# Reshaping a minibinder against a DUF3000 domain-containing protein

An aspartate sitting in a loop among hydrophobic neighbours marks this site on the target, a DUF3000 domain-containing protein. Facing it is a helical, 70-residue minibinder. All structures and binding outcomes here come from computation rather than measurement.

Target sequence: MFERAVRSLTSAQFRPEVSLEQTPAPKRLAPHTHALSADVFVDDGDEDATATGRLVLLYDPDGQEAWHGEFRLVTYLRASLEPEMGADPLLLAVGWTWIIDSLAGRSAPYTAASGTVTRVASEGFGGMAGELASAEIEIRASWTPLESDLTPHALAWGDALATAAGLMPLPVGVVAMPQTRRRRSR

Starting binder: MYFLLEIFLRFKDPKIQALAIYLRREAKKKGIKTKEDLKKEIEKFESYFKGDELEEFFNLFVKLYSGKLN

Folding the sequences together gives this model.
Amino acid sequence: MFERAVRSLTSAQFRPEVSLEQTPAPKRLAPHTHALSADVFVDDGDEDATATGRLVLLYDPDGQEAWHGEFRLVTYLRASLEPEMGADPLLLAVGWTWIIDSLAGRSAPYTAASGTVTRVASEGFGGMAGELASAEIEIRASWTPLESDLTPHALAWGDALATAAGLMPLPVGVVAMPQTRRRRSR
Amino acid sequence: MYFLLEIFLRFKDPKIQALAIYLRREAKKKGIKTKEDLKKEIEKFESYFKGDELEEFFNLFVKLYSGKLN
């Protein structure tokens, strides 16, 4: 069961701006764990990702009451924002909708979604004076998938990362086709 | 005025909301200086809108866009 769920996560194909890799998972959270990491680059040649994320699959065959199930998905997402957007009073609620609306948009059935959204403002002083003021949004979310095929959940997670990074949303009725990174090899 | 607050209160479609974030970044990146050029950018996504939503979105976006329009 767990290995089939992991294959459904890892077989998901993301848009080319999302650079994916497997990462070590914390094993103390559940008997079976698997983790993915992603960086989103908005402009060709950028050395820094505009958004980064981690998605952790947890499985306990005995189930856990807090999950209302045997599986749990946990994500950590961080994105760089313009300072003006970072000051917007709706930012935190908007950040949460990036998770919830992405799950709905991919028809990923779930329950028991919970988490936090945090704004981060940074300013440099002293030897770091003259560095641009920055803002970030941080989303920590978890939810329980209602089926063991996790491909829609992985794709929703990728959509949330793309939205947070400010990438163009895919049009209605267009099947998402993976774009190779060769378009960016200049 | 707050960009996310005004747009998201008016438009509930998640694709239009995501488009607003994208277009704000894109318009600044391209250095768009006129309402006419901004409208041309928005019109590239006409299929995202129903009825009069495009014109309503354009008017609100222009009002909220902090890049110095002429």

Each round alters the current lead, the best binder so far, beginning with this one.

## Round 1: p.Asp13Asn

Binder Asp13, in a loop, has no steady target contact. Would p.Asp13Asn be expected to raise or lower binding?

Result: Lower it sharply, most likely. No reliable pose emerges. Contacts cannot explain this; the aspartate may stabilise the binder's own fold.

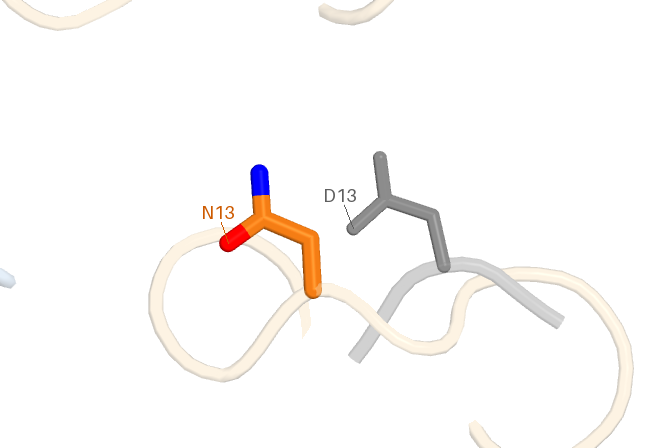
The p.Asp13Asn site has no target residue close enough to draw; close-ups show old side chains gray, new ones orange and target residues blue. Throughout, dashed lines are the polar contacts of just the one model drawn; the text counts only contacts that most of the models share.

## Round 2: p.Phe8Tyr

Phe8, in the binder's first helix, rests against target Leu90 and Val94. Does p.Phe8Tyr weaken the predicted hold?

Result: Yes, greatly. The binder cannot be placed with confidence, perhaps because a hydroxyl suits this hydrophobic patch poorly.

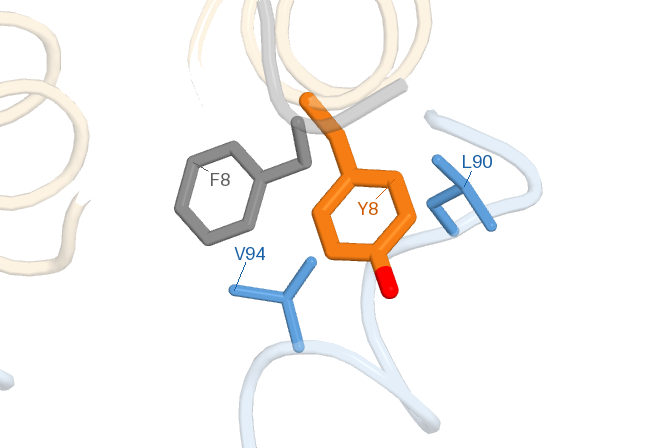
Position 8 in p.Phe8Tyr, with target Leu90 and Val94.

## Round 3: p.Lys15Glu

Lys15, in the binder's second helix, lies against target Val172. True or false: p.Lys15Glu is predicted to bind less tightly than the current lead.

Result: False; predicted binding is roughly equal, and the lead stands. Glu15 only grazes target Pro169, Leu170 and Pro171, so charge here seems unimportant.

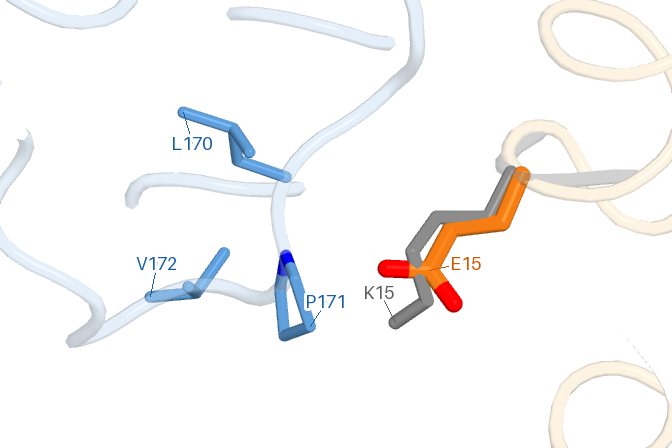
The p.Lys15Glu change beside target Leu170, Pro171 and Val172.

## Round 4: p.Leu5Tyr

Binder Leu5, in the first helix, touches target Leu90 and hydrogen-bonds through its backbone to target Asp88. What would you expect from p.Leu5Tyr?

Result: Expect much weaker binding. The model finds no dependable pose; the ring may be too bulky here.

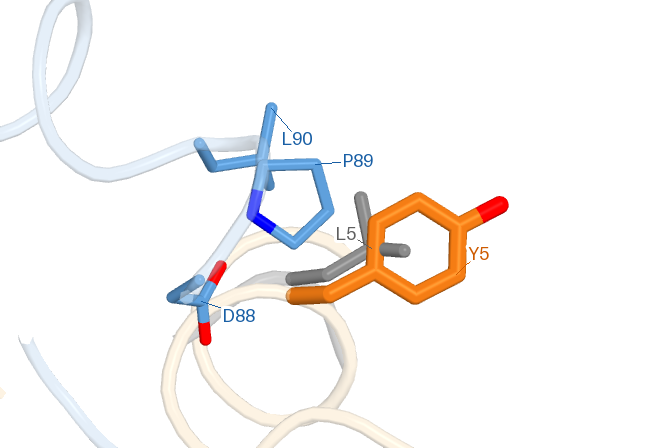
The p.Leu5Tyr change near target Asp88, Pro89 and Leu90.

## Round 5: p.Leu5Gln

The same leucine, against target Asp88 and Leu90, now becomes glutamine. Does p.Leu5Gln improve predicted binding?

Result: No, it makes it far worse, again without a trustworthy pose. Glutamine is near leucine in size, suggesting that hydrophobic character matters too.

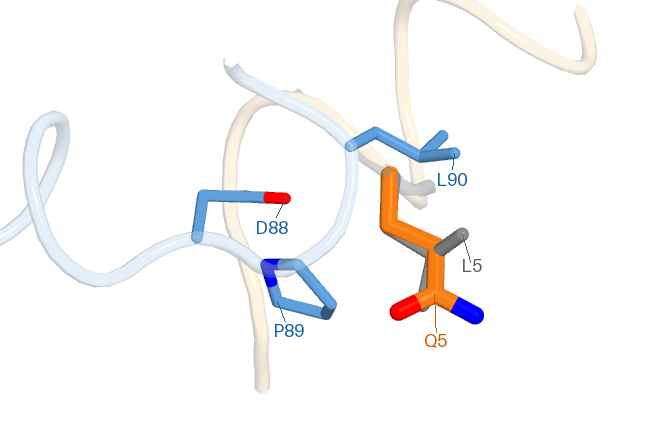
Target Asp88, Pro89 and Leu90 around p.Leu5Gln.

## Round 6: p.Tyr48His

Tyr48, in the binder's third helix, lies on target Pro169 and Pro171 and hydrogen-bonds to the Pro169 backbone. Should p.Tyr48His raise or lower predicted binding?

Result: Lower it, steeply. The pose becomes uncertain. Histidine probably cannot match tyrosine's reach or its coverage of the prolines.

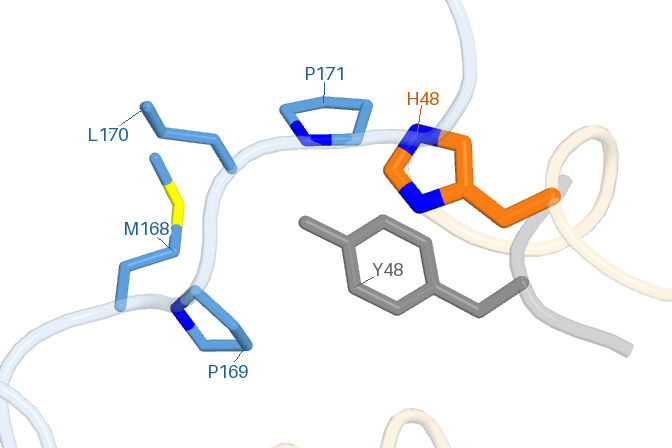
The p.Tyr48His variant laid onto the earlier pose, with target Met168 through Pro171.

## Round 7: p.Ala18Asn

Binder Ala18, in the second helix, sits against target Pro169. Does p.Ala18Asn loosen the modelled hold?

Result: Yes, the modelled hold is reduced. Asn18 touches target Thr163 instead, binder Tyr22 picks up Pro169, and binder Leu5 loses its bond to Asp88. A larger, polar side chain may unsettle the fit.

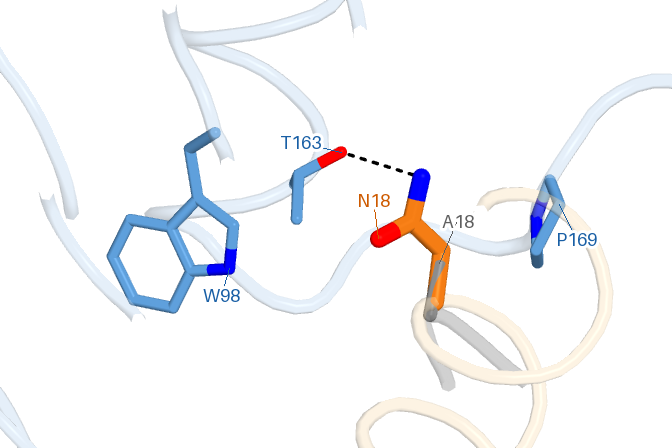
The p.Ala18Asn change among target Trp98, Thr163 and Pro169.

## Round 8: p.Tyr48Val

Binder Tyr48, which covers target Pro169 and Pro171, now becomes valine. True or false: p.Tyr48Val is predicted to bind less tightly than the current lead.

Result: True, far less tightly, with no convincing pose. As histidine also falls short, tyrosine's long ring and hydroxyl may both matter.

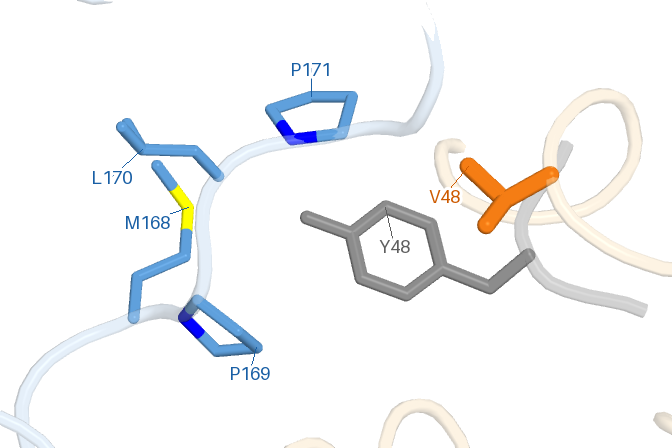
The p.Tyr48Val variant overlaid on the earlier pose, beside target Met168 through Pro171.

## Round 9: p.Ile21Leu

Ile21, in the binder's second helix, contacts target Trp98. What would you expect from p.Ile21Leu?

Result: Expect stronger binding; this becomes the current lead. Leu21 keeps Trp98 and adds target Met85, while binder Tyr2 gains Ala87. Branching farther from the backbone may fit this hydrophobic surface better.

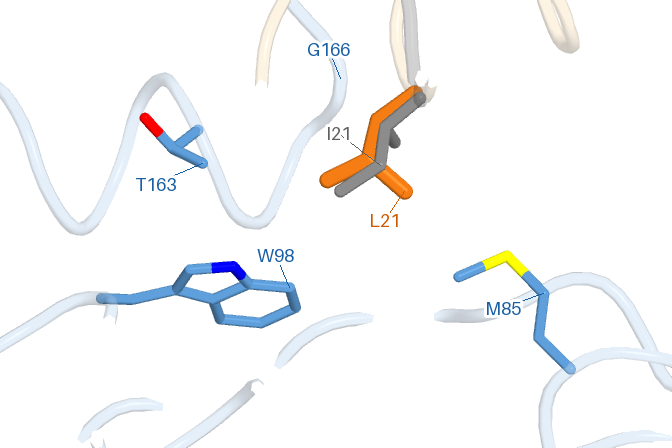
The p.Ile21Leu change with target Met85, Trp98, Thr163 and Gly166.

## Round 10: p.Ala18Gly + p.Leu19Met

Binder Ala18 and Leu19 both press on target Pro169. Does p.Ala18Gly + p.Leu19Met improve predicted binding?

Result: No, it makes it much worse. Both replacements merely brush Pro169, and binder Tyr22 loses target Gly166. Looser packing or a glycine-weakened helix could be responsible; neither change is isolated.

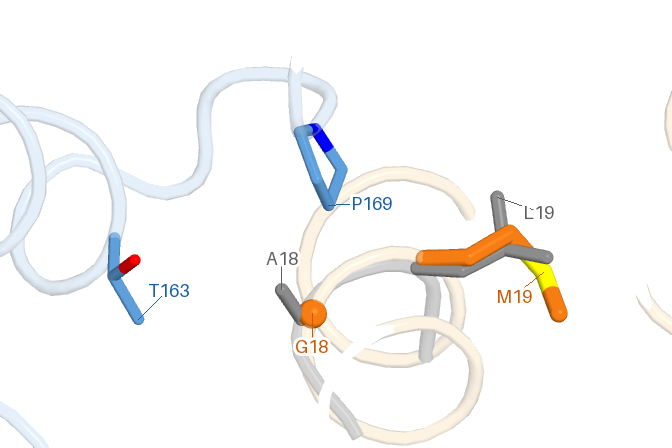
The p.Ala18Gly + p.Leu19Met pair near target Thr163 and Pro169.

## Round 11: p.Leu4Phe

Binder Leu4, in the first helix, contacts target Met85, Asp88, Leu91 and Val94, with a backbone hydrogen bond to Asp88. Would p.Leu4Phe be expected to raise or lower binding?

Result: Raise it, most likely, and it is carried forward. Phe4 retains only the backbone bond in this model. Binder Phe3 takes over Asp88 and Pro89 from Tyr2, and Leu5 reaches Met85. These shuffled contacts do not clearly explain the gain.

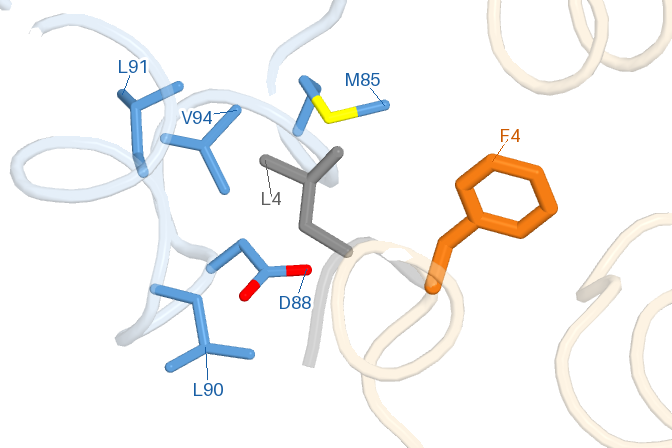
Target Met85, Asp88, Leu91 and Val94 around p.Leu4Phe.

## Round 12: p.Phe8Tyr

In the current lead, binder Phe8 touches only target Val94. Does p.Phe8Tyr reduce the predicted hold in this setting?

Result: Yes, severely. Tyr8 reaches Leu90 as well as Val94, but the pose shifts and binder Leu5 loses Met85. As in round 2, the hydroxyl seems hard to accommodate.

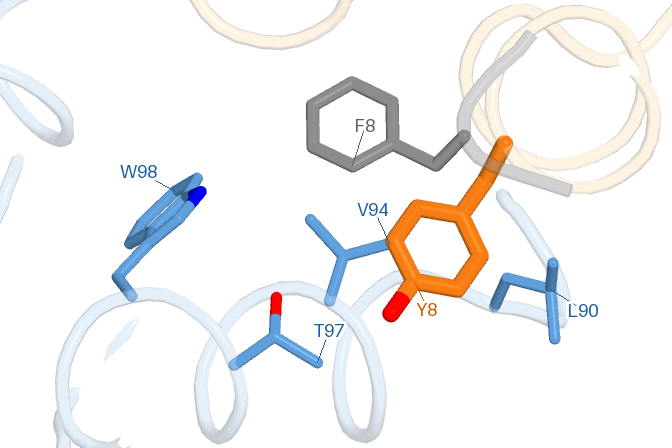
The p.Phe8Tyr change beside target Leu90, Val94, Thr97 and Trp98.

## Round 13: p.Leu5Glu + p.Lys50Glu

Binder Leu5 now contacts target Met85, Asp88, Leu90, Leu91 and Val94; Lys50, in a binder loop, has no steady partner. True or false: p.Leu5Glu + p.Lys50Glu is predicted to bind less tightly.

Result: True, by a wide margin. The pose moves, and Glu5 keeps its backbone bond and touches Pro89 and Leu90, but brings negative charge close to Asp88. Glu50 stays out of contact. Repulsion and lost hydrophobic packing are plausible causes, though the changes are not separated.

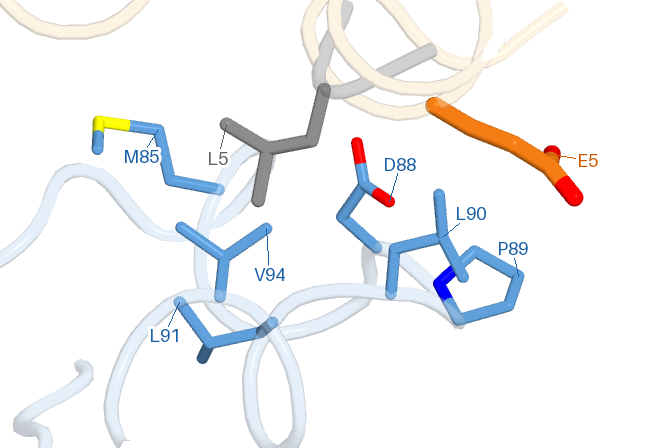
The p.Leu5Glu change with target Met85, Asp88, Pro89 and Leu90.

## Round 14: p.Lys28Ser + p.Lys29Met

In the binder's second helix, Lys28 forms salt bridges with target Glu82 and Glu84, and Lys29 with Asp43. What would you expect from p.Lys28Ser + p.Lys29Met?

Result: Expect roughly unchanged binding; the pair is not kept. Ser28 loses contact and Met29 skims Asp43, while binder Lys68 pairs with Glu82. That new bridge may compensate, or the originals may contribute little.

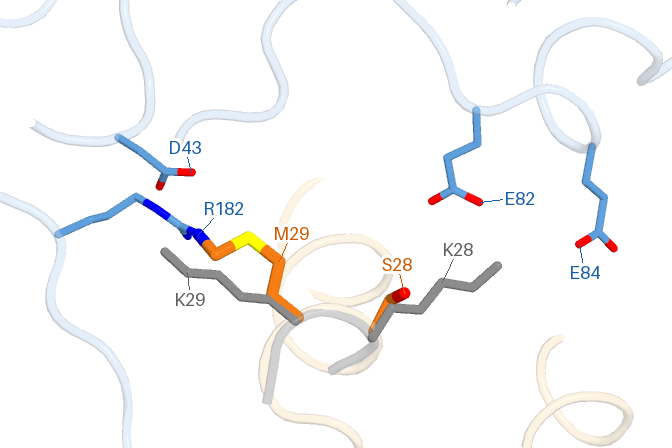
The p.Lys28Ser + p.Lys29Met pair near target Asp43, Glu82 and Glu84.

## Round 15: p.Lys15Ile + p.Arg24Phe

Binder Lys15 touches target Pro169 and Val172 and hydrogen-bonds to the Leu170 backbone. Arg24, on the same helix, forms salt bridges with Glu82 and Glu84 and touches Met85. Does p.Lys15Ile + p.Arg24Phe improve predicted binding?

Result: Yes, and both enter the current lead. Ile15 rests on Pro169, Phe24 lies across Glu82, Glu84 and Met85, and binder Tyr2 regains Ala87, Asp88 and Pro89. Nonpolar packing may outweigh the lost polar bonds, but neither change can be credited alone.

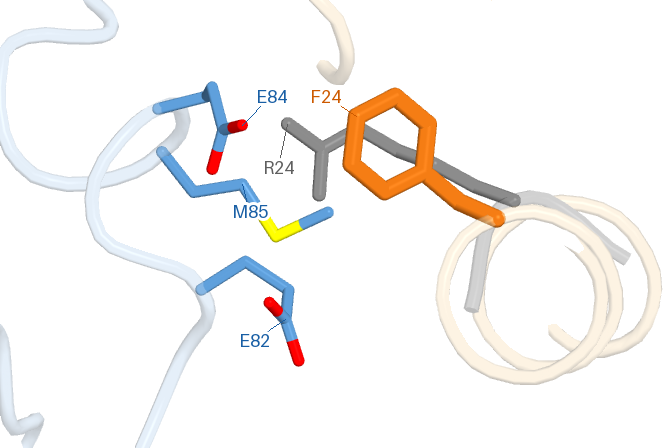
The p.Arg24Phe change against target Glu82, Glu84 and Met85.

## Round 16: p.Thr34Asn

Thr34, in a binder loop, makes no lasting target contact. Should p.Thr34Asn raise or lower predicted binding?

Result: Neither; it likely leaves binding unchanged, and threonine stays. Asn34 is also off the interface, which probably explains the tolerance.

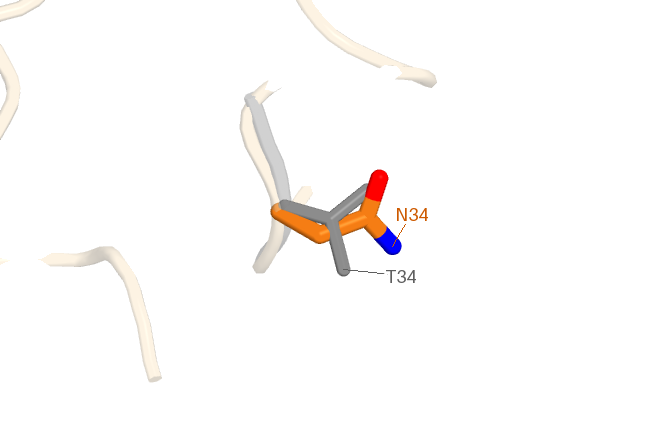
The p.Thr34Asn site, with no target residue near enough to show.

## Round 17: p.Lys29Arg

Binder Lys29 touches target Asp43 and forms a salt bridge with it. Does p.Lys29Arg weaken the modelled hold?

Result: No, the modelled hold is about the same, and lysine stays. Arg29 scarcely reaches Asp43, suggesting, as in round 14, that this bridge is dispensable.

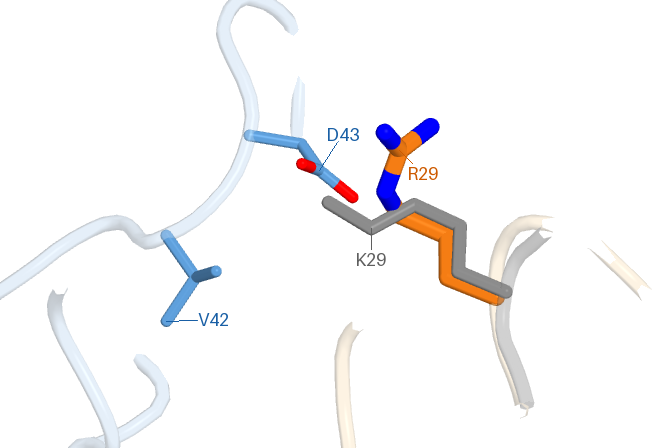
The p.Lys29Arg change beside target Val42 and Asp43.

## Round 18: p.Tyr22Trp

Tyr22, in the binder's second helix, lies along target Gly166, Leu167 and Met168. True or false: p.Tyr22Trp is predicted to bind less tightly than the current lead.

Result: True, much less tightly. Trp22 keeps the same partners, while target Leu90 trades binder Phe8 for Leu5 and Leu9. The contacts offer no clear cause, though the larger ring may disturb the binder's seating.

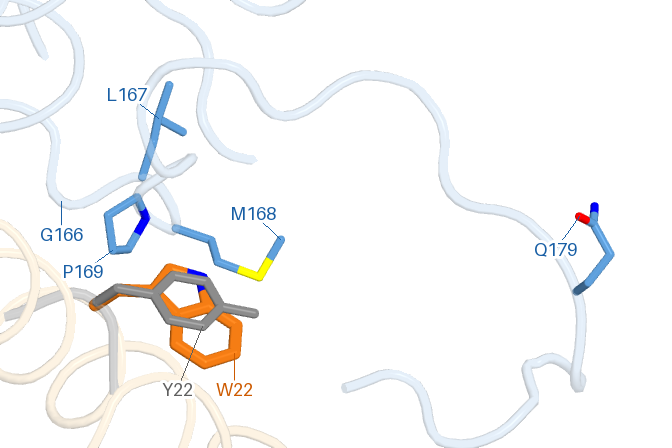
The p.Tyr22Trp change along target Gly166 through Pro169.

## The final design

The best design is the round 15 lead, carrying p.Leu4Phe + p.Lys15Ile + p.Ile21Leu + p.Arg24Phe. Its interface is modelled with confidence, and it is predicted to bind far better than the starting binder.

Final binder: MYFFLEIFLRFKDPIIQALALYLFREAKKKGIKTKEDLKKEIEKFESYFKGDELEEFFNLFVKLYSGKLN

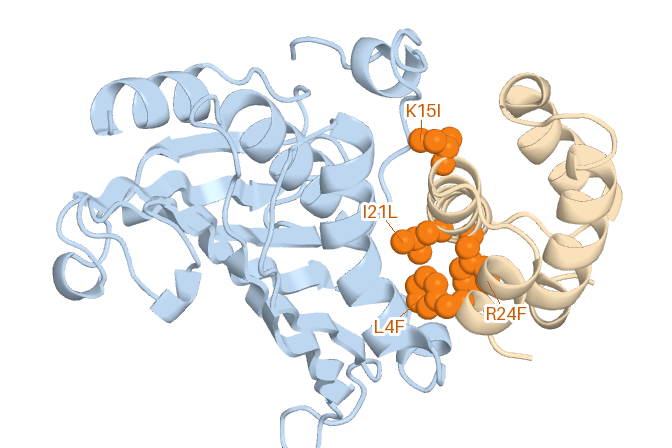
The whole final complex, with the target pale blue, the binder pale orange and side chains differing from the start as orange spheres.

## What this target wants

The predictions favor hydrophobic packing around a backbone anchor. Binder residues 3 to 5 hydrogen-bond through their backbone to target Asp88. Nearby, the preferred side chains are leucine at 5, phenylalanine at 8 against Leu90 and Val94, and phenylalanine at 4, which in the final model contacts Met85, Leu91, Val94 and Trp98. Leucine at 21 also covers Met85, as does phenylalanine at 24, supported only together with isoleucine at 15.

Along target Gly166 to Pro171, the predictions favor small alanine at binder position 18, leucine beside it at 19, and tyrosines at 22 and 48. The salt bridges from binder Lys28 and Lys29 appear replaceable.

The models argue against polar or bulky residues at 5, a hydroxyl at 8, asparagine at 18, tryptophan at 22 and shorter side chains at 48. They also favor keeping Asp13, even though it has no steady contact with the target.